# Designing a minibinder against a Dyella solisilvae protein

The target is a DUF3077 domain-containing protein from Dyella solisilvae.

Target sequence: MQTERTHPVSHALVVARACAELALEAETEGSFARPLAASLSVAASDAAGRLKAFLSTHGDTISPDLVHRSFQAQSDLAAIAQFAGLVLTYTSTPRDGSYLAKIVRHTANHAVECLSRVEEVCNL

Starting binder: SEEIEQEIFANKRLLGVVERVIKGFEEELKEEEGEEKETTKKILALLRTIKKEIEEKIAYYESL

In silico complex, binder last:
């Protein structure tokens, strides 16, 4: 039975945290596996899209500061999708993948910071 | 040309994220030594390549 759909901010926060955690594992392993990168790219793109739709339809219901933070996180998630996507198109060594993983982790950590604030203030 | 302007906007937002991430790693570089520092330099080189590619894409779209 299908569960109730999570708020776009909460969903994006879960995705951003997962990106940070899985990117850290890839850094530790010294490589960024292509199936993992593909999964992260898709998830981040989806979360960015849902957050964009939320801002378009409900952005005038929250404070400008929370709108700004949500836009920053949406930009971060879109960037994560691009960074992870580079793993799929680069003819690079495993070490280049770990560099991309570290970039993903740092970008995801910023998104988590932004989205945690929004979730807290909005009581989500 | 609405589509072109949307591409310019999206790429400028991506560029902003890349620039913020570069600045973060540049700050880390100041505190690092040895192998950590060399790794961060390589990450910065990759980010600067990505930045240049985004800037070239923006310039291409703006020329249309």
């Amino acid at each position: 039975m299908q569960t109730e759909r999570t708020h776009p901010v909460s969903h994006a926060l879960v995705v951003a945290r997962a990106c940070a955690e899985l990117a850290l594992e890839a850094e530790t392993e010294g490589s960024f596996a292509r199936p993992l990168a593909a999964s992260l790219s898709v998830a981040a793109s989806d979360a960015a899209g849902r957050l964009k739709a939320f801002l378009s339809t409900h952005g005038d219901t929250i404070s400008p500061d929370l709108v700004h933070r949500s836009f920053q996180a949406q930009s971060d998630l879109a960037a994560i999708a691009q960074f992870a996507g580079l793993v799929l198109t680069y003819t690079s060594t495993p070490r280049d993948g770990s560099y991309l993983a570290k970039i993903v982790r740092h970008t995801a950590n910023h998104a988590v910071e932004c989205l945690s604030r929004v979730e807290e203030v909005c009581n989500l | 040309s609405e589509e072109i302007e949307q591409e310019i906007f999206a790429n400028k937002r991506l560029l902003g994220v890349v620039e913020r991430v570069i600045k973060g790693f540049e700050e880390e570089l100041k505190e690092e030594e040895g192998e950590e520092k060399e790794t961060t330099k390589k990450i910065l080189a990759l980010l600067r390549t990505i930045k240049k590619e985004i800037e070239e894409k923006i310039a291409y779209y703006e020329s249309l």

All structures and binding effects described here are computed predictions, not measurements.

1. What happens when the starting binder, our first parent, receives E28Q and E53V? E28 in its first helix grazes the target's K102 and H106, and E53 in its second grazes the target's Y90. The mutant is predicted to impair binding. Q28 brushes only K102, and V53 has no steady contact. Losing negative charge near K102 may matter, but the two mutations cannot be separated.

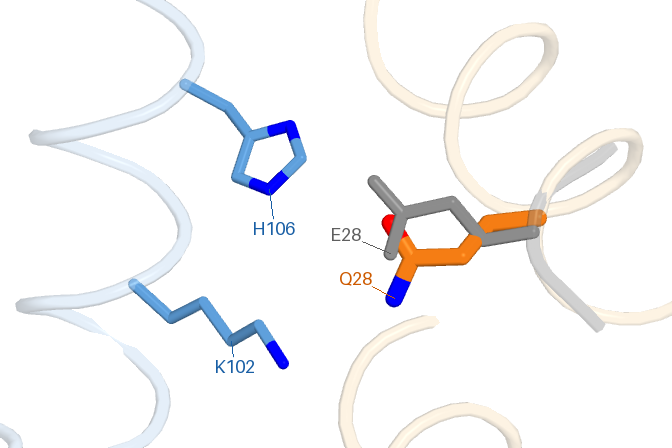
E28Q beside the target's K102 and H106, with the old side chain gray, the new one orange and target residues blue. Here and below, any dashes link polar atoms that lie close in one sampled model; the text goes by what most predictions agree on, which may be fewer bonds.

2. How does R20Q fare? The binder's R20 forms a salt bridge with the target's D76, and both hydrogen-bonds to and packs against its H110. The modelled interface deteriorates. Q20 keeps the hydrogen bond but loses the bridge and the packing, suggesting that arginine's charge and reach both count.

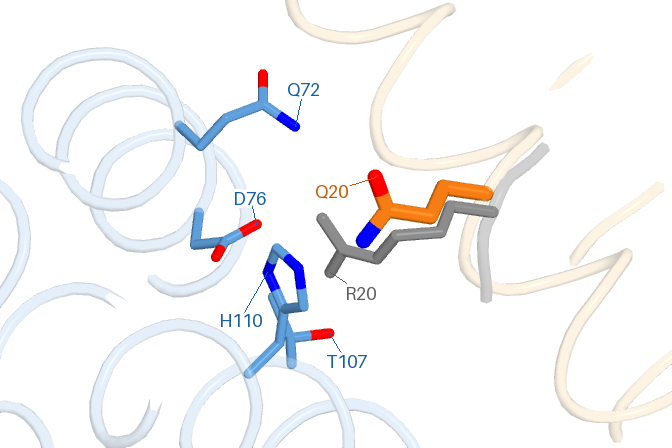
R20Q with the target's D76, T107 and H110.

3. What do L14R and E53A do together? L14 rests on the target's A79 and Q82, while E53 skims its Y90. They are predicted to impair binding severely. R14 packs only on Q82 and A53 finds no lasting partner, although the binder's E28 gains a hydrogen bond to the target's H106. A long, positive side chain may fit poorly beside A79, but E53A could share the blame.

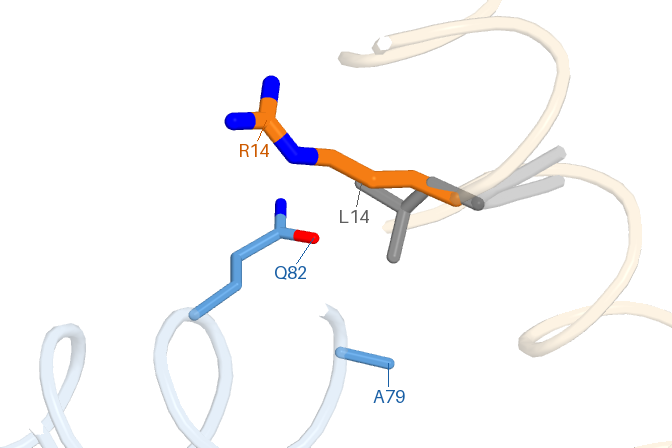
L14R with the target's A79 and Q82.

4. What about T39D with T49K, both in the second helix? T39 just reaches the target's Y99, and T49 has no steady contact. The modelled interface improves, and this mutant becomes the parent. D39 forms a salt bridge with the target's R95, hydrogen-bonds to Y99 and packs against it, while K49 brushes the target's Y90. The new charge pair is a plausible cause, though neither mutation is tested alone.

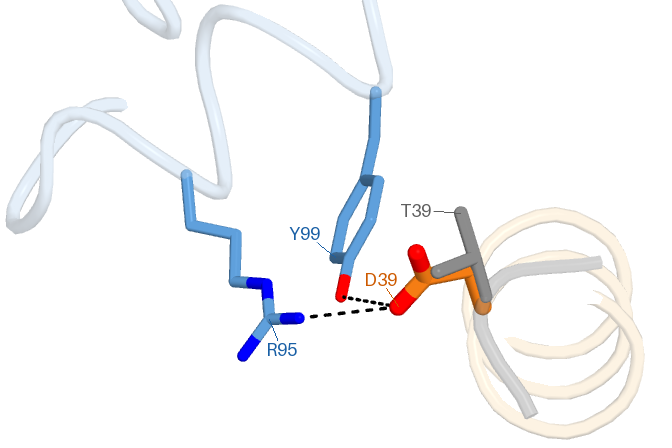
T39D with the target's R95 and Y99.

5. What follows from V17K and R20S? V17 sits against the target's S75 and A79, and R20 engages its D76 and H110. The modelled interface deteriorates sharply. K17 takes over the bridge to D76 but leaves A79, S20 makes no steady contact, and the binder's R13 loses its hydrogen bond to S75. Relocating the positive charge apparently cannot replace the original arrangement.

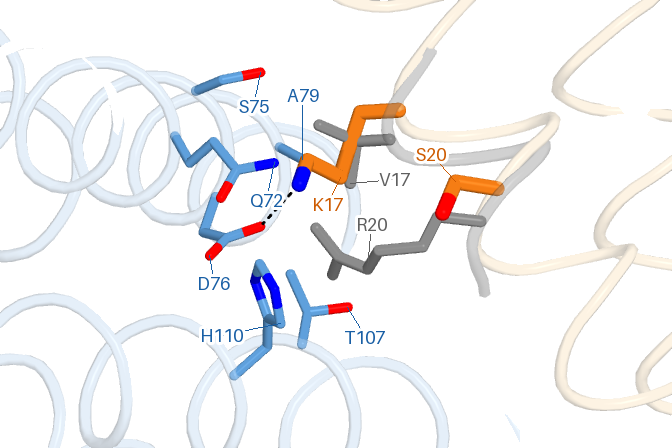
V17K and R20S with the target's S75, D76, A79 and H110.

6. How does the binder respond to R13K with R20Q? R13 packs on the target's F71 and hydrogen-bonds to its S75, while R20 bridges to its D76. The pair is predicted to impair binding greatly. The binder cannot be placed reliably, so no new contacts can be read. R20Q is already unfavorable alone, and R13K may add to that.

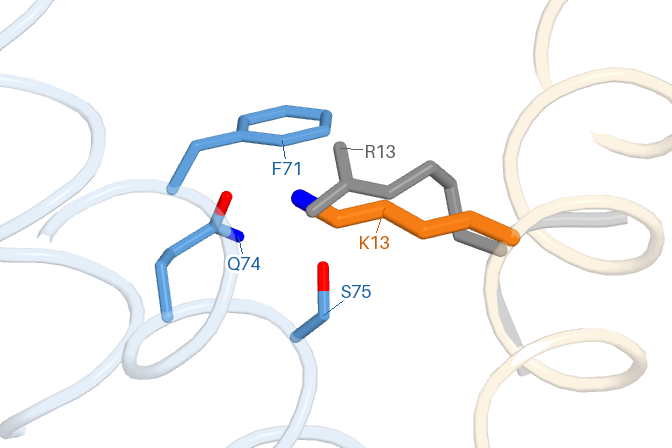
R13K, overlaid on the parent's pose, with the target's F71, Q74 and S75.

7. What comes of D39Q and L47Y? D39 engages the target's R95 and Y99, and L47 leans on its I103. The modelled interface deteriorates badly, leaving the binder's position uncertain. Glutamine cannot form the salt bridge and tyrosine may crowd I103, so either could be responsible.

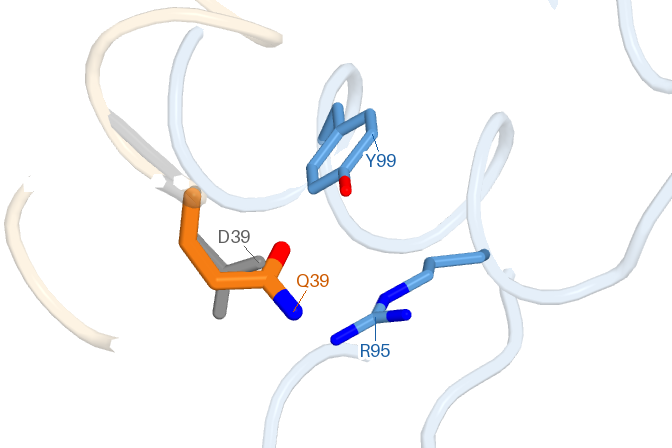
D39Q, overlaid on the parent's pose, with the target's R95 and Y99.

8. What does a single added hydroxyl do in F25Y? F25, in the first helix, packs against the target's K102 and H106. The mutation is predicted to impair binding strongly. Yet Y25 retains that packing and adds a hydrogen bond to H106, so the contacts do not explain the result. Perhaps the hydroxyl is costly to shield from water.

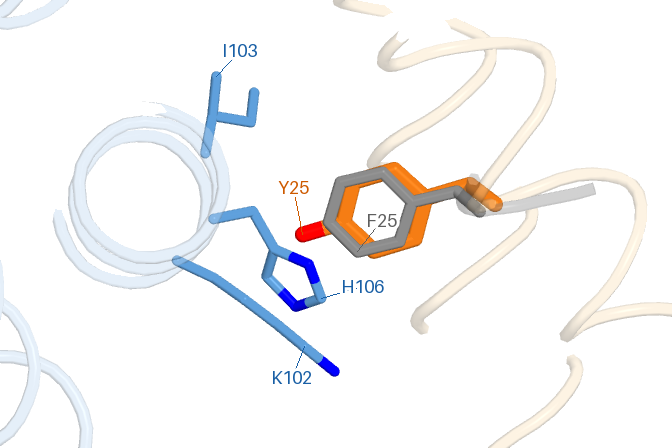
F25Y with the target's K102, I103 and H106.

9. What is the effect of D39S with L47E? D39 pairs with the target's R95 and lies against its Y99, while L47 meets its I103. The modelled interface deteriorates markedly. S39 loses the bridge and scarcely reaches Y99. E47 still packs on I103, but puts a charge against a hydrophobic side chain. Both changes plausibly hurt.

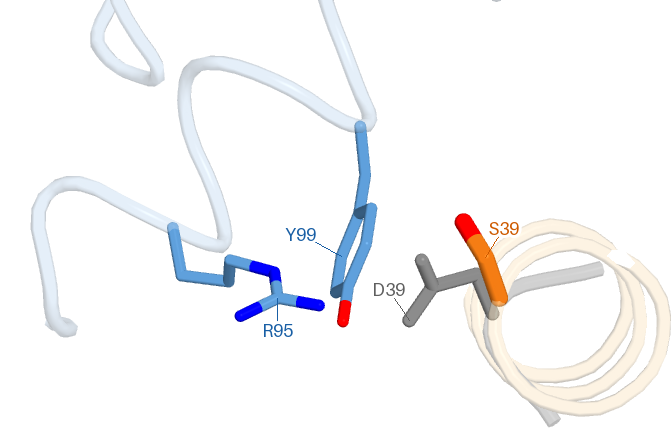
D39S with the target's R95 and Y99.

10. And if F25H accompanies D39F? F25 lies on the target's K102 and H106, and D39 contacts its R95 and Y99. This mutant is predicted to impair binding severely, and no trustworthy arrangement emerges. A more polar ring at 25 and the missing charge at 39 are both possible causes.

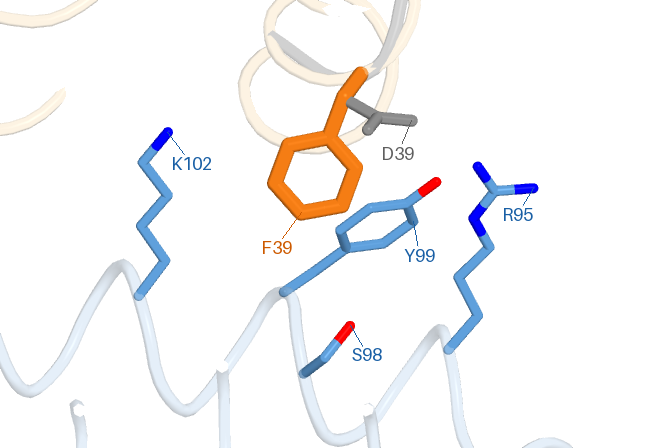
D39F, overlaid on the parent's pose, with the target's R95, Y99 and K102.

11. How do L14D and E53D turn out? L14 packs on the target's A79 and Q82, and in this parent E53 hydrogen-bonds to its Y90. They are predicted to improve binding, and both are carried forward. D14 only skims the target's A78, A79 and Q82, and D53 only skims Y90. Elsewhere, the binder's F9 replaces R13 against the target's F71, while R13 trades its hydrogen bond to the target's S75 for packing. A subtle repositioning may help, but the contacts offer no clear explanation.

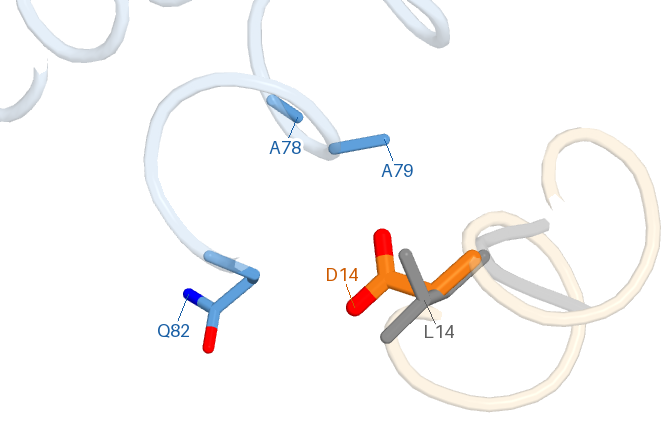
L14D with the target's A78, A79 and Q82.

12. What happens with E28P and K42Y? E28 grazes the target's H106, and K42 packs on its Y99. The modelled interface deteriorates greatly, with no dependable placement of the binder. Proline lacks the backbone NH that helical hydrogen bonding needs and may distort the first helix, though K42Y could also contribute.

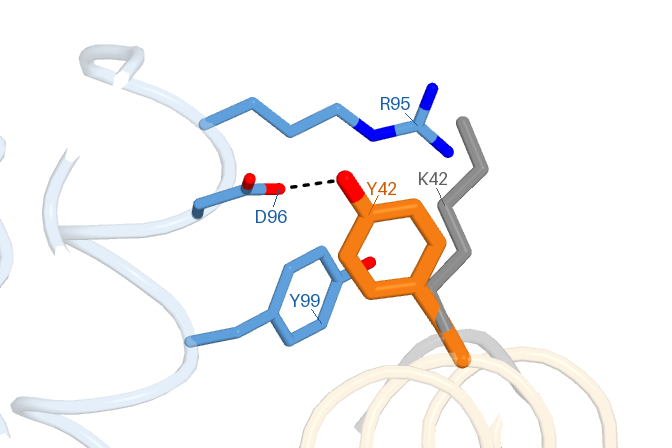
K42Y with the target's R95, D96 and Y99.

13. Where does combining R20Q with E28Q lead? R20 holds the target's D76 and H110, and E28 lightly touches its H106. The combination is predicted to impair binding heavily, and the binder's orientation is unresolved. Losing the bridge to D76 probably contributes, as in the single mutant.

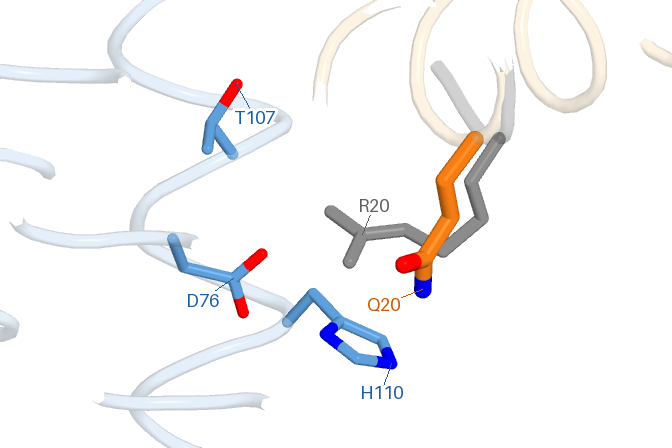
R20Q, overlaid on the parent's pose, with the target's D76, T107 and H110.

14. What do the larger side chains of K42W and L46F bring? K42 lies along the target's Y99, and L46 against its L100 and I103. The modelled interface deteriorates steeply. W42 still packs on Y99, F46 additionally reaches the target's L86 and Y90, and the binder's E28 gains a salt bridge to the target's K102. These gains leave the outcome unexplained, although the bulky rings may strain the fit.

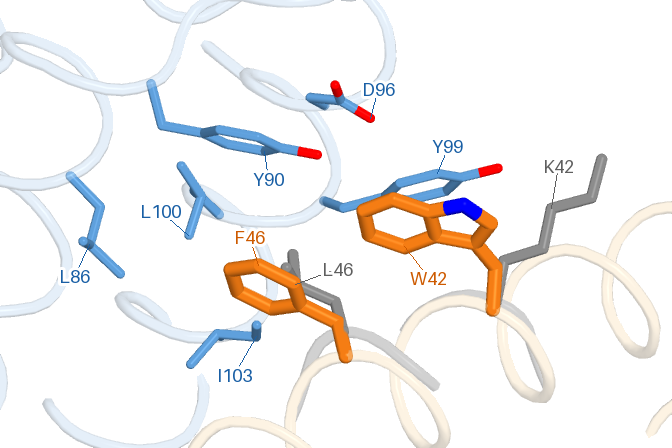
L46F and K42W with the target's L86, Y90, Y99, L100 and I103.

15. How does F25L compare? The F25 ring rests on the target's K102 and H106. Leucine is predicted to impair binding drastically, and the complex cannot be modelled with confidence. Taken with F25Y, this suggests that the site needs a flat, nonpolar ring, and that being hydrophobic or aromatic is not enough.

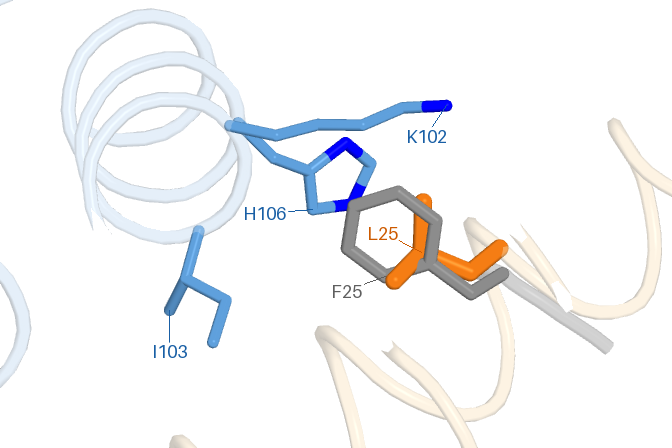
F25L with the target's K102, I103 and H106.

16. What results from R20H and D39Y? R20 bridges to the target's D76, and D39 to its R95. The modelled interface deteriorates severely, and where the binder sits is unclear. Histidine is shorter than arginine and mostly neutral, and tyrosine is uncharged, so both salt bridges are probably lost.

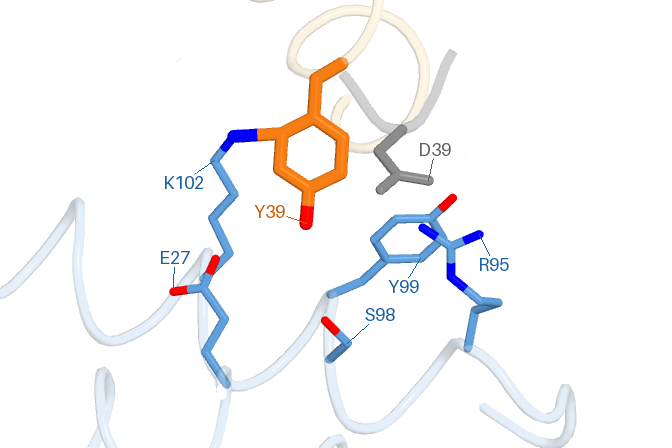
D39Y, overlaid on the parent's pose, with the target's R95, Y99 and K102.

17. What does D14F do? D14 makes only glancing contact with the target's A78, A79 and Q82. The mutation is predicted to improve binding and joins the parent. F14 packs on A79 and Q82 and extends to the target's F83, although the binder's L46 loses contact with the target's I103. The ring likely covers nonpolar surface that neither aspartate nor the original leucine reaches.

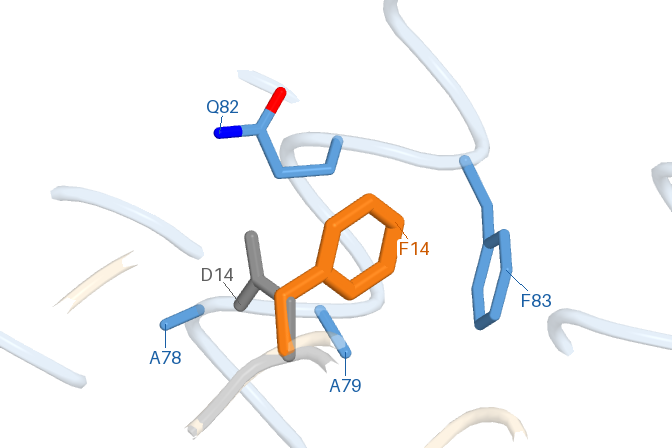
D14F with the target's A78, A79, Q82 and F83.

18. What if R13H is paired with F14D? R13 packs on the target's F71 and S75, and F14 on its A79, Q82 and F83. The modelled interface deteriorates substantially. H13 keeps only F71, D14 returns to glancing contacts, and the binder's F25 loses its packing on the target's I103. Undoing the previous gain probably explains part of this, while histidine's share is unknown.

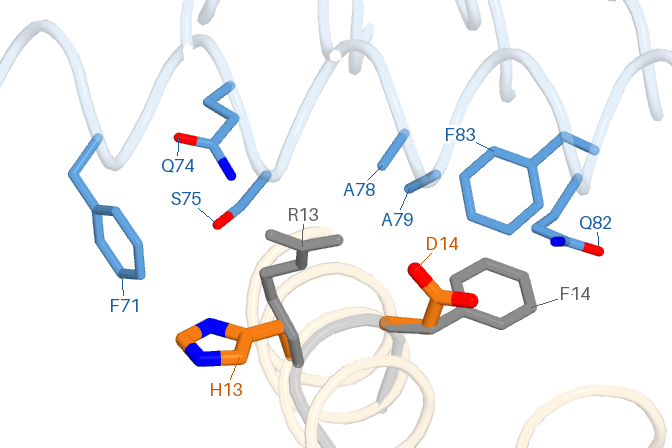
R13H and F14D with the target's F71, S75, A79, Q82 and F83.

19. How does R13V behave alone? R13 lies against the target's F71 and S75. Predicted binding is essentially unchanged, and the parent is retained. V13 packs on the same residues, suggesting that the contact here does not depend on arginine's charge.

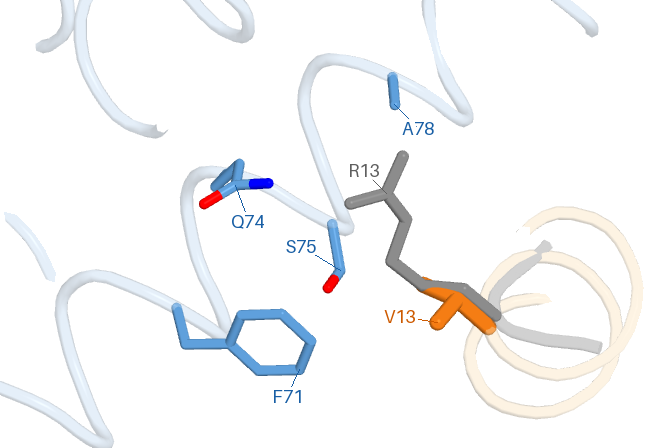
R13V with the target's F71, Q74, S75 and A78.

The best design is the mutant from paragraph 17, which differs from the start by L14F, T39D, T49K and E53D. Its interface is modelled with confidence, and it is predicted to bind far better than the starting binder.

Final binder: SEEIEQEIFANKRFLGVVERVIKGFEEELKEEEGEEKEDTKKILALLRKIKKDIEEKIAYYESL

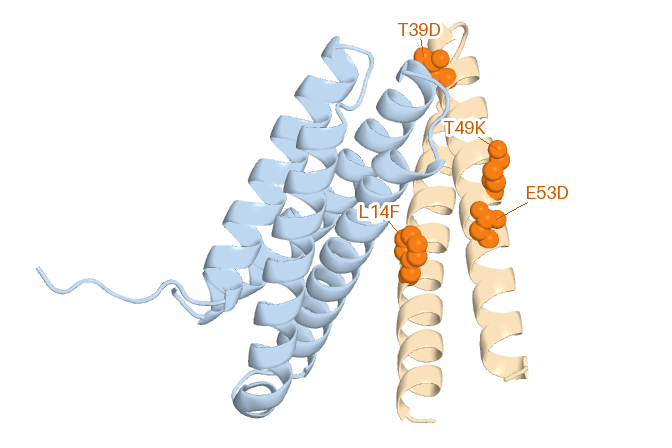
The final complex, with the target pale blue, the binder pale orange and the changed side chains as orange spheres.

For this target, the predictions favor a hydrophobic helical face flanked by complementary charges. On the binder's first helix, they favor phenylalanine at 14 against the target's A79, Q82 and F83, arginine at 20 against its D76 and H110, and phenylalanine at 25 against its K102, I103 and H106. Position 13 accepts valine as readily as arginine. On the second helix, they favor aspartate at 39 facing the target's R95 and Y99, though that evidence comes entirely from paired mutations. The binder's V17, V18, I43, L46, L47 and I50 supply further nonpolar packing, but none is probed alone.

The predictions argue against replacing the binder's R20 or F25, even with similar residues. More tentatively, they disfavor removing the charge at 39, placing proline at 28, adding bulky rings at 42 and 46, or putting tyrosine or glutamate at 47. Extra contacts alone do not guarantee better predicted binding.